# Reading a minibinder interface on ribonuclease P protein

The target is the protein component of ribonuclease P from Lentisphaerota, or possibly one domain of it. Ribonuclease P is the enzyme that trims precursor transfer RNAs. The site spans helices, strands and loops, with hydrophobic side chains lying among positively charged ones.

Target sequence: MPEEKSRKSKDLDSVFGKDSRLANFSNIDLVKRTGISLTGRYCVLVCLKTPPDGQRRVAFLISRRFSLLAVQRNRARRLFREVFRRIYPSLLPVWMLLIPRRRILDAKMQDVLEEVRGLLSRSELYQESP

The starting binder, a helical protein of 89 residues: QKELDDGEKDLFGLDVLLSLFGVDLSNPEEFNKFLQELAEAFEMSEKDQKELEKKSKKFIEKVLKENPNISQEDLKKKLFGFFMDFIFN

Folding the sequences together gives this model.
Amino acid sequence: MPEEKSRKSKDLDSVFGKDSRLANFSNIDLVKRTGISLTGRYCVLVCLKTPPDGQRRVAFLISRRFSLLAVQRNRARRLFREVFRRIYPSLLPVWMLLIPRRRILDAKMQDVLEEVRGLLSRSELYQESP
Amino acid sequence: QKELDDGEKDLFGLDVLLSLFGVDLSNPEEFNKFLQELAEAFEMSEKDQKELEKKSKKFIEKVLKENPNISQEDLKKKLFGFFMDFIFN
């Protein structure tokens, strides 16, 4: 079994609190059924605009199908956490799912950050600093 | 038709997982079918599929022991969390 899931949950919670986590069935189901899909080179985002609780929430969906190697999945997870931390102050209310594409394994964090900012900006979900 | 992008395959697998709420957990054949479909959607090895089956059933037993009168809906909510952790963490 990979490392305890609670540790990864705690890392996100300690930075953004429990309000930034998207975990329960009803909320993930709502995002999946009604969200917009934004496909980039390195990841896919599914975004529910104007979410019911007005909060900025995320779930990282990093499966064994993406990679059988725990080190690669953990790297993708760490990368997504960093990207989310950096966009968070400028992120408008949204519930989103972040899913890595295989090409992310060859990307630097800055490349993924720029892609995510671009995708969110084009969907009016990201407000750059004035 | 070209195969789906690997990110899009995970979104399809998530749809299978979300179908858990249409499964009758008191019917072992329905639950086993759901487990098989879930394992196929996420392309799990035979080893991972057996682990999923074993751990999910142990999880259900634990929840029922702690909450004998839990509704199927609430049990499914807990089980959804278990599957999310197993598949995506």

The structures and binding effects described here, however believable, are computed predictions and not measurements. Each step makes one or more substitutions in the best design so far and is compared with that design.

## 1. Asp48 to Glu

Binder Asp48, in helix 3, forms a salt bridge with target Arg64. What does a longer acidic side chain do?

Result: The substitution is predicted to improve binding and is carried forward. Glu48 keeps the salt bridge, and its extra methylene may let it reach the arginine more comfortably.

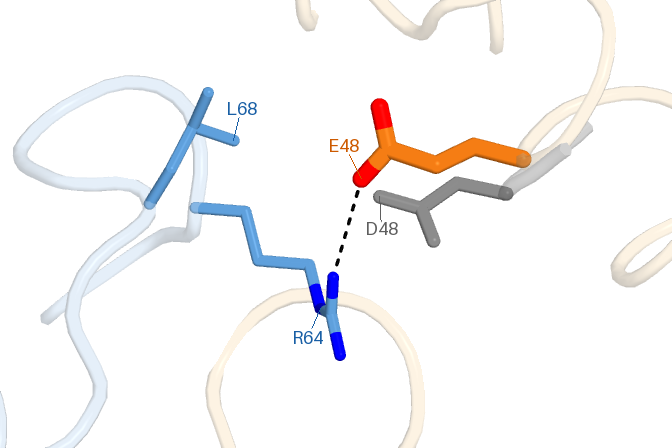
Asp48 to Glu near target Arg64 and Leu68, with the old side chain gray, the new one orange and target residues blue. The close-ups each come from a single predicted structure, whose polar contacts are dashed; some don't hold up in repeat predictions, and the text doesn't count them.

## 2. Asp6 to Tyr, Phe21 to Tyr

In helix 1, Asp6 pairs with target Arg101 and hydrogen-bonds to Arg65 and the Arg102 backbone, while Phe21 rests on target Phe25. How do tyrosines fare here?

Result: Predicted affinity is far lower. Tyr21 still meets Phe25, but Tyr6 only packs against Arg65 and Arg102. Losing the charge and hydrogen bonds is a plausible cause, though the substitutions cannot be separated.

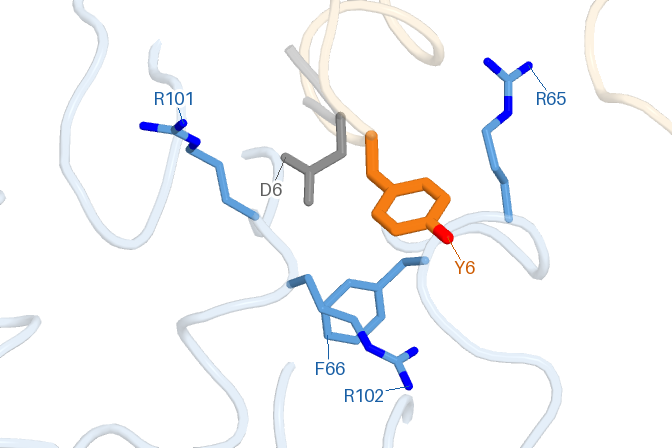
Asp6 to Tyr beside target Arg65, Arg101 and Arg102.

## 3. Asp5 to Ser, Asp6 to Ser

Loop residue Asp5 now only grazes target Arg101, while Asp6 forms a salt bridge with it. Can small polar residues replace both?

Result: This design is predicted to bind much more weakly. Both serines make only glancing contact. Removing negative charge beside a cluster of arginines probably costs attraction that hydroxyls cannot supply.

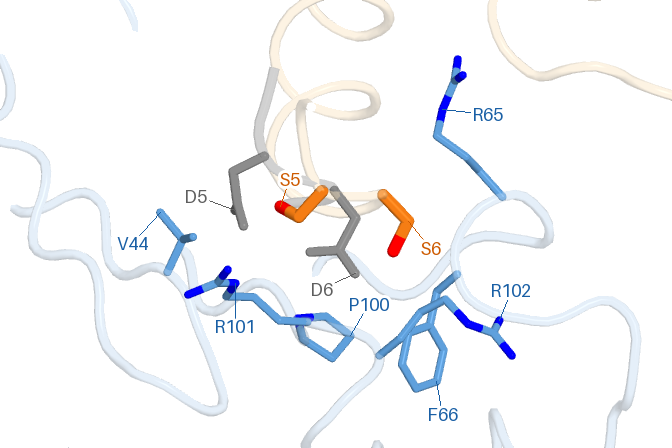
Asp5 to Ser and Asp6 to Ser near target Arg65, Pro100, Arg101 and Arg102.

## 4. Phe12 to Arg, Ile87 to Phe, Asn89 to Gln

Phe12 has no steady target contact, Ile87 shares a backbone hydrogen bond with target Arg64, and Asn89 hydrogen-bonds to target Arg73. What if all three change?

Result: Predicted affinity is about the same, and the substitutions are not kept. Arg12 makes no lasting contact, and Phe87 preserves the backbone bond, which needs no particular side chain. Gln89 merely brushes Arg73, suggesting that its predecessor's bond is dispensable in this combination.

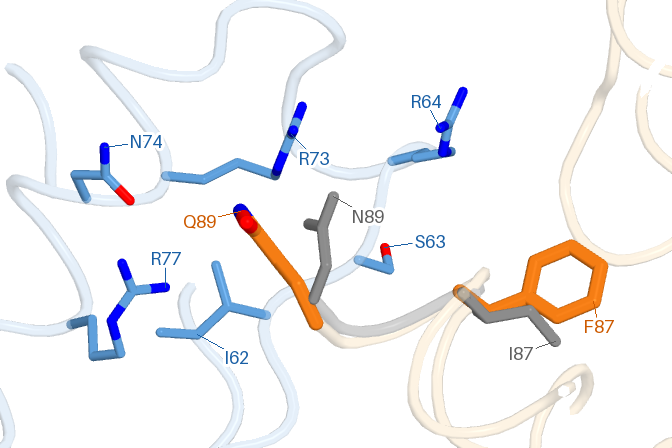
Ile87 to Phe and Asn89 to Gln near target Arg64, Arg73 and Arg77.

## 5. Phe42 to Val, Glu48 to Ala

Phe42, in helix 2, lies against target Ser63, and Glu48 pairs with target Arg64. What happens when both shrink?

Result: The pair is predicted to impair binding severely. The salt bridge and the Ser63 packing disappear, as does binder Ile87's backbone bond to Arg64. Either substitution could loosen the hold on this target loop.

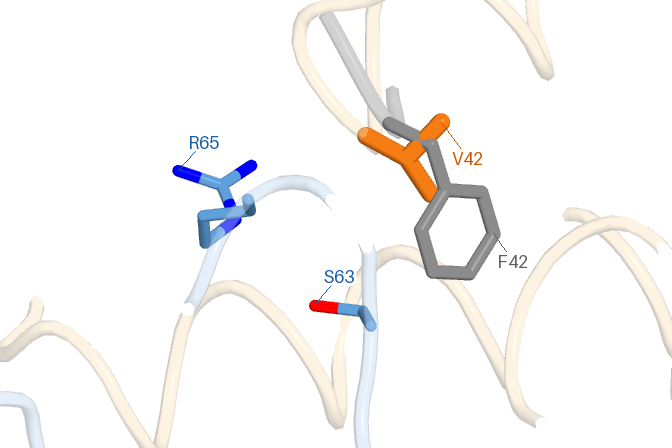
Phe42 to Val beside target Ser63 and Arg65.

## 6. Leu18 to Met, Phe88 to Tyr

Leu18 contacts target Phe25, Asp29 and Lys32. Phe88, in helix 4, covers target Leu61, Ile62 and Ser63. Will similar side chains serve?

Result: Predicted affinity is lower. Tyr88 keeps the ring's packing, while Met18 trades Lys32 for Ile28, and binder Asp15 stops packing against Lys32. That rearrangement may be the cost, but so may the added hydroxyl.

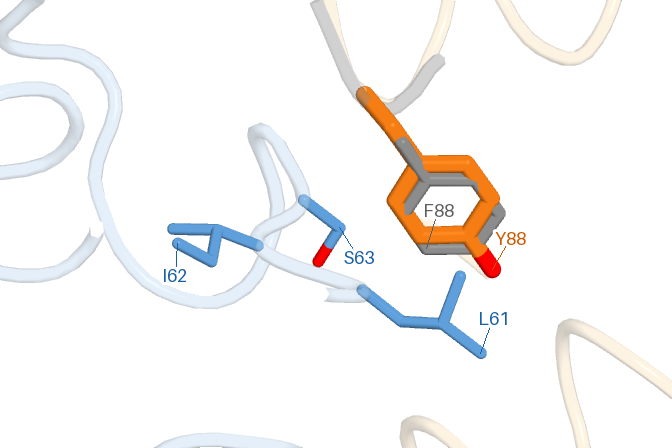
Phe88 to Tyr against target Leu61, Ile62 and Ser63.

## 7. Leu11 to Met

Leu11, in helix 1, sits against target Lys32 and the strand residues Val46 and Ile99. Does methionine, also hydrophobic, do the same job?

Result: The design is predicted to bind far more weakly. Met11 touches the same residues, so the contacts do not explain the loss. Perhaps a flexible, unbranched chain fits this patch less snugly.

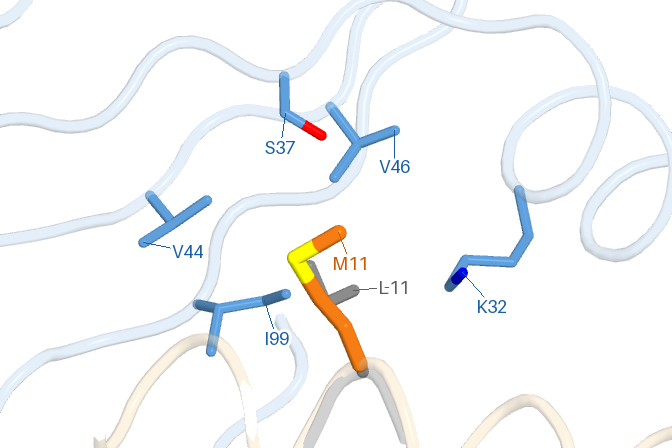
Leu11 to Met among target Lys32, Val46 and Ile99.

## 8. Asp5 to Glu

Asp5 lies just within reach of target Arg101. Does lengthening it matter?

Result: Predicted binding is essentially unchanged, so Asp5 stays. Glu5 makes the same faint contact with the same charge, and length seems unimportant at this edge.

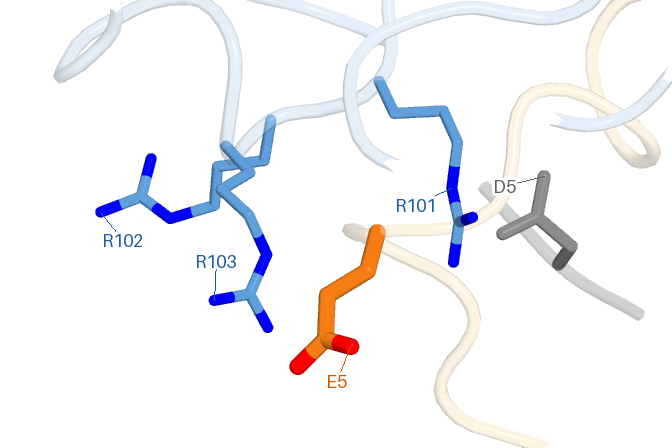
Asp5 to Glu near target Arg101, Arg102 and Arg103, with the old binder laid onto the new pose.

## 9. Lys9 to His, Leu18 to Trp, Asn89 to Ile

Lys9 packs against target Arg65 despite their like charges. Leu18 lies by target Phe25, Asp29 and Lys32, and Asn89 bonds to target Arg73. How does this trio of substitutions fare?

Result: Predicted affinity falls sharply, and the binder cannot be placed reliably on the target. Tryptophan may be too bulky for leucine's space, but without a trustworthy structure that is a guess.

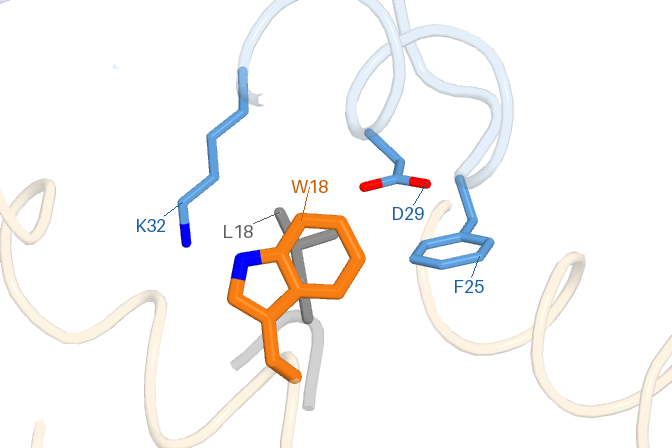
Leu18 to Trp near target Phe25, Asp29 and Lys32.

## 10. Gly7 to Leu, Lys9 to Trp, Phe88 to Asn

Gly7 skims target Val44, Arg65, Ile99 and Arg101. Lys9 leans on Arg65, and Phe88 covers target Leu61 through Ser63. What follows from adding bulk to helix 1 and removing it from helix 4?

Result: These substitutions are predicted to impair binding greatly, and the model settles on no dependable arrangement. Crowding in helix 1 and loss of the hydrophobic ring are both possible causes.

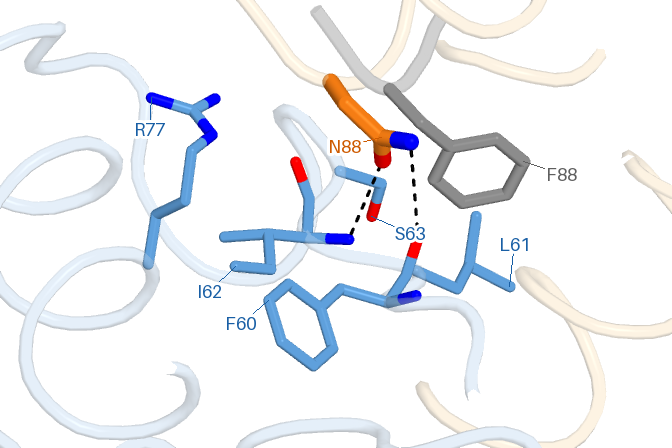
Phe88 to Asn near target Leu61, Ile62, Ser63 and Arg77.

## 11. Asp10 to Gln, Phe21 to Tyr, Phe80 to Met

Asp10 hydrogen-bonds to target Ser63 and pairs with Arg65. Phe21 touches target Phe25, and Phe80 packs against target Asn24, Phe25 and Ile28. Can the replacements fill these roles?

Result: Predicted affinity is much lower. Gln10 gains hydrogen bonds to the target backbone but loses the salt bridge. Tyr21 leaves Phe25, and Met80 retains only Phe25. The new bonds apparently cannot offset the lost charge and aromatic packing together.

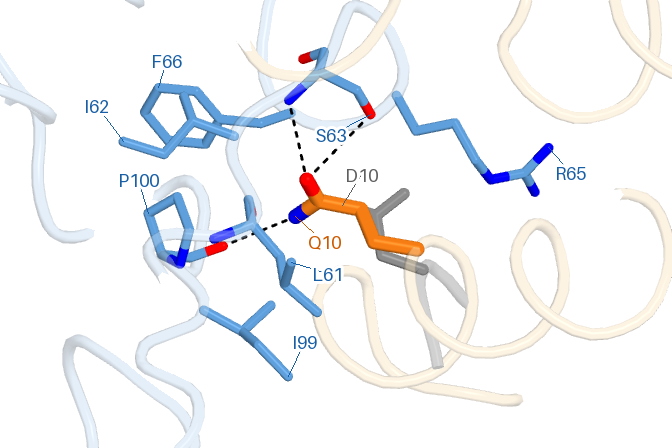
Asp10 to Gln among target Ser63, Arg65, Phe66, Ile99 and Pro100.

## 12. Gly22 to Ser, Lys77 to Glu

Neither Gly22, in helix 1, nor Lys77, in helix 4, touches the target steadily. Does changing them make a difference?

Result: The design is predicted to bind more tightly, and both substitutions are carried forward. Ser22 has no steady contact either, but Glu77 hydrogen-bonds to the backbone of target Phe25. That bond and a charge better suited to a basic target may help, although Ser22 could contribute indirectly.

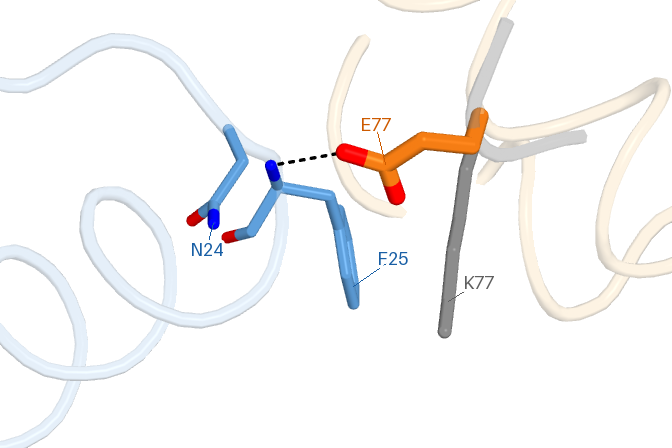
Lys77 to Glu beside target Asn24 and Phe25.

## 13. Asp6 to Gly, Glu51 to Asp

Asp6 engages target Arg65, Arg101 and Arg102, whereas Glu51, in helix 3, has no regular partner on the target. What does trimming both do?

Result: Predicted affinity drops steeply. Gly6 loses the salt bridge and hydrogen bonds, and Asp51 gains nothing. Position 6 is the likelier cause, since glycine removes the charge and may also loosen the helix.

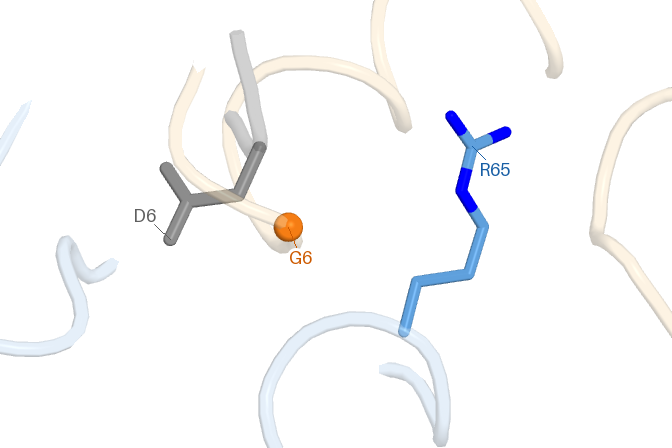
Asp6 to Gly near target Arg65, with the old binder laid onto the new pose.

## 14. Asp15 to Trp

Asp15, in helix 1, packs against target Lys32 and forms a salt bridge with it. Could a broad ring take its place?

Result: Tryptophan is predicted to impair binding. It hardly reaches Lys32, so it appears to give up the charge pair without useful packing in return.

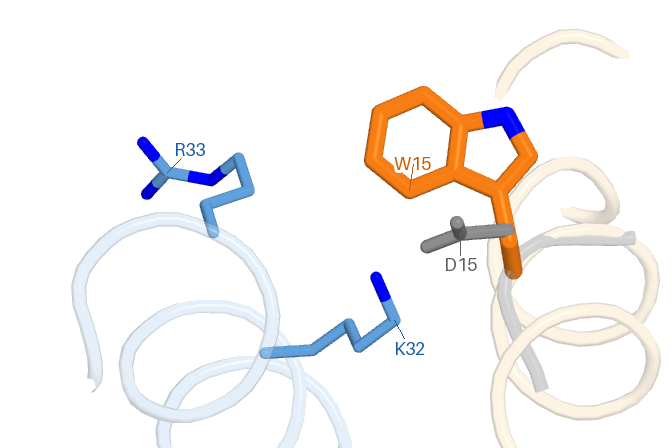
Asp15 to Trp beside target Lys32 and Arg33.

## 15. Gly7 to Ala, Phe12 to Gln, Phe21 to Gly

Gly7 passes close to target Val44 and Ile99, Phe12 makes no steady target contact, and Phe21 rests on target Phe25. How does this reshaping of helix 1 turn out?

Result: Predicted affinity is higher, and all three substitutions are kept. Ala7 packs against Val44 and Ile99, Gln12 stays clear, and Gly21 only grazes Phe25. Binder Lys9 and Ala41 gain backbone hydrogen bonds to target Arg65, while Asp6 loses its Arg101 salt bridge. Alanine may fill a small gap and steady the helix, but its share is not isolated.

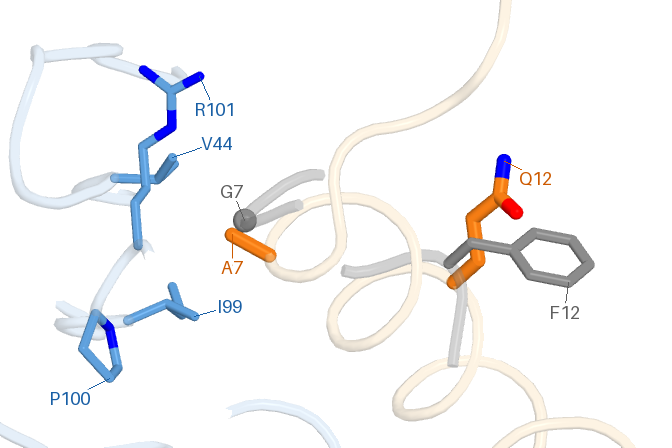
Gly7 to Ala and Phe12 to Gln, shown with target Val44, Ile99, Pro100 and Arg101.

## 16. Leu11 to Ile

Leu11 still meets target Lys32, Val46 and Ile99. What if its branch point moves?

Result: Predicted affinity holds about level, and Leu11 remains. Ile11 keeps those contacts and adds target Val44. Together with step 7, this suggests that the patch prefers a compact, branched side chain.

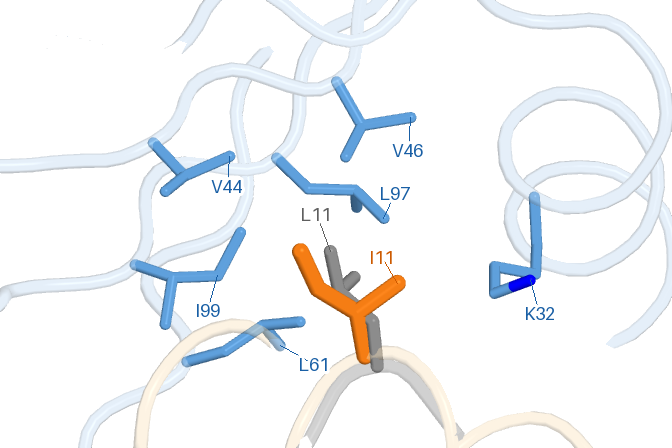
Leu11 to Ile among target Lys32, Val44, Val46 and Ile99.

## 17. Lys9 to Gln

Lys9 packs against target Arg65 and hydrogen-bonds to it through its own backbone. What does removing the positive charge do?

Result: There is no clear change in predicted binding, so Lys9 stays. Gln9 preserves both interactions, which probably depend little on the side chain's tip.

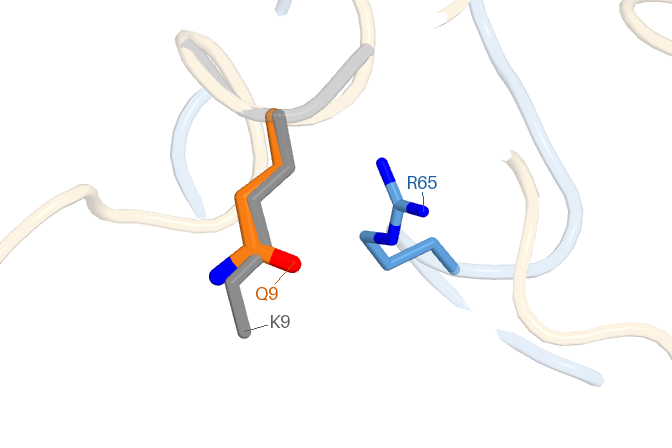
Lys9 to Gln beside target Arg65.

## 18. Ala7 to Leu, Asp15 to Asn

Ala7 touches target Val44 and Ile99, and Asp15 pairs with target Lys32. How do a larger hydrophobe and a neutral amide compare?

Result: This design is predicted to bind much more weakly. Leu7 keeps only Ile99, Asn15 loses the salt bridge, and binder Leu11 comes off target Val46. Leucine may push the helix away from the strands, adding to the likely cost of the lost charge.

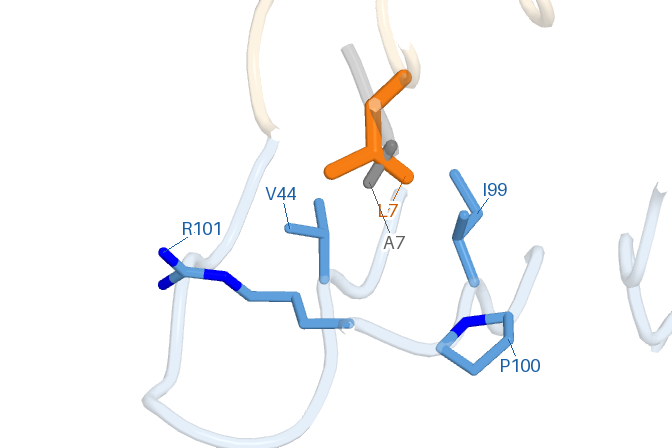
Ala7 to Leu near target Val44, Ile99, Pro100 and Arg101.

## 19. Glu43 to Ser

Loop residue Glu43 forms a salt bridge with target Arg65. Can serine stand in?

Result: Predicted affinity is much the same, and Glu43 is retained. Ser43 hydrogen-bonds to Arg65, which may suffice because binder Asp10 already offers that arginine a negative charge.

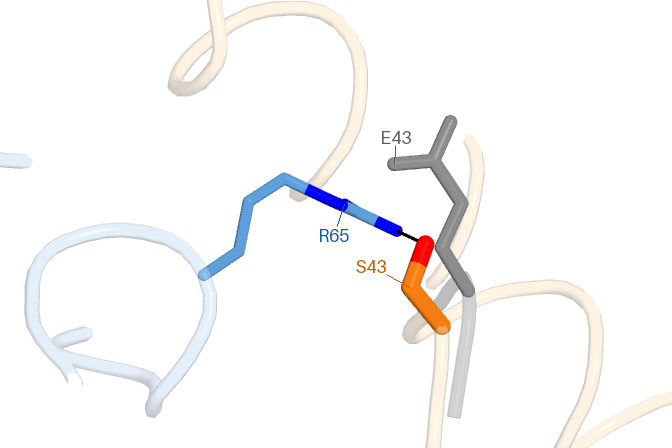
Glu43 to Ser beside target Arg65.

## What this target wants

The best design overall comes from step 15 and is predicted to bind far more tightly than the start, in a confidently modelled complex. It carries Gly7 to Ala, Phe12 to Gln, Phe21 to Gly, Gly22 to Ser, Asp48 to Glu and Lys77 to Glu.

Final sequence: QKELDDAEKDLQGLDVLLSLGSVDLSNPEEFNKFLQELAEAFEMSEKEQKELEKKSKKFIEKVLKENPNISQEDLKEKLFGFFMDFIFN

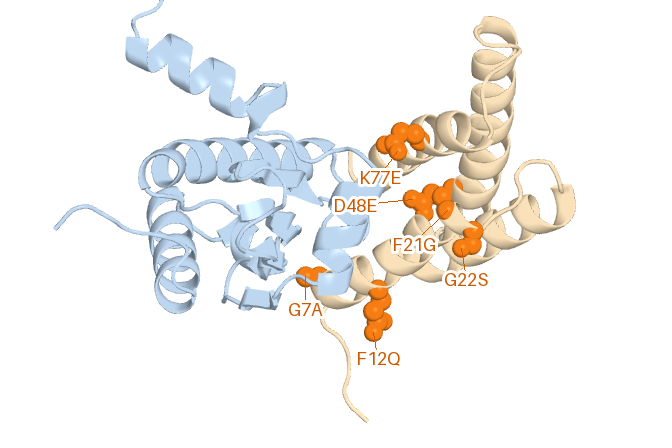
The final complex, with the target pale blue, the binder pale orange and side chains that differ from the start as orange spheres.

The predictions favor closely fitted hydrophobic residues along binder helix 1: a small alanine at 7 against target Val44 and Ile99, leucine or isoleucine at 11, and leucines at 14 and 18 along the target helix bearing Lys32. In helix 4, they favor keeping Phe80 over target Phe25 and Ile28, and Phe88 over target Leu61 through Ser63, though neither is tested alone.

Around this core, the predictions favor acidic binder residues: Asp6 and Asp10 by target Arg65, Asp15 at Lys32, Glu48 at Arg64, and Glu77 at the Phe25 backbone. Binder positions 5, 9 and 43 tolerate modest polar changes. The things to avoid are methionine at 11, tryptophan at 15 and, judging from combined substitutions, bulk at 7 or 18 and loss of the acids at 6, 10 or 48.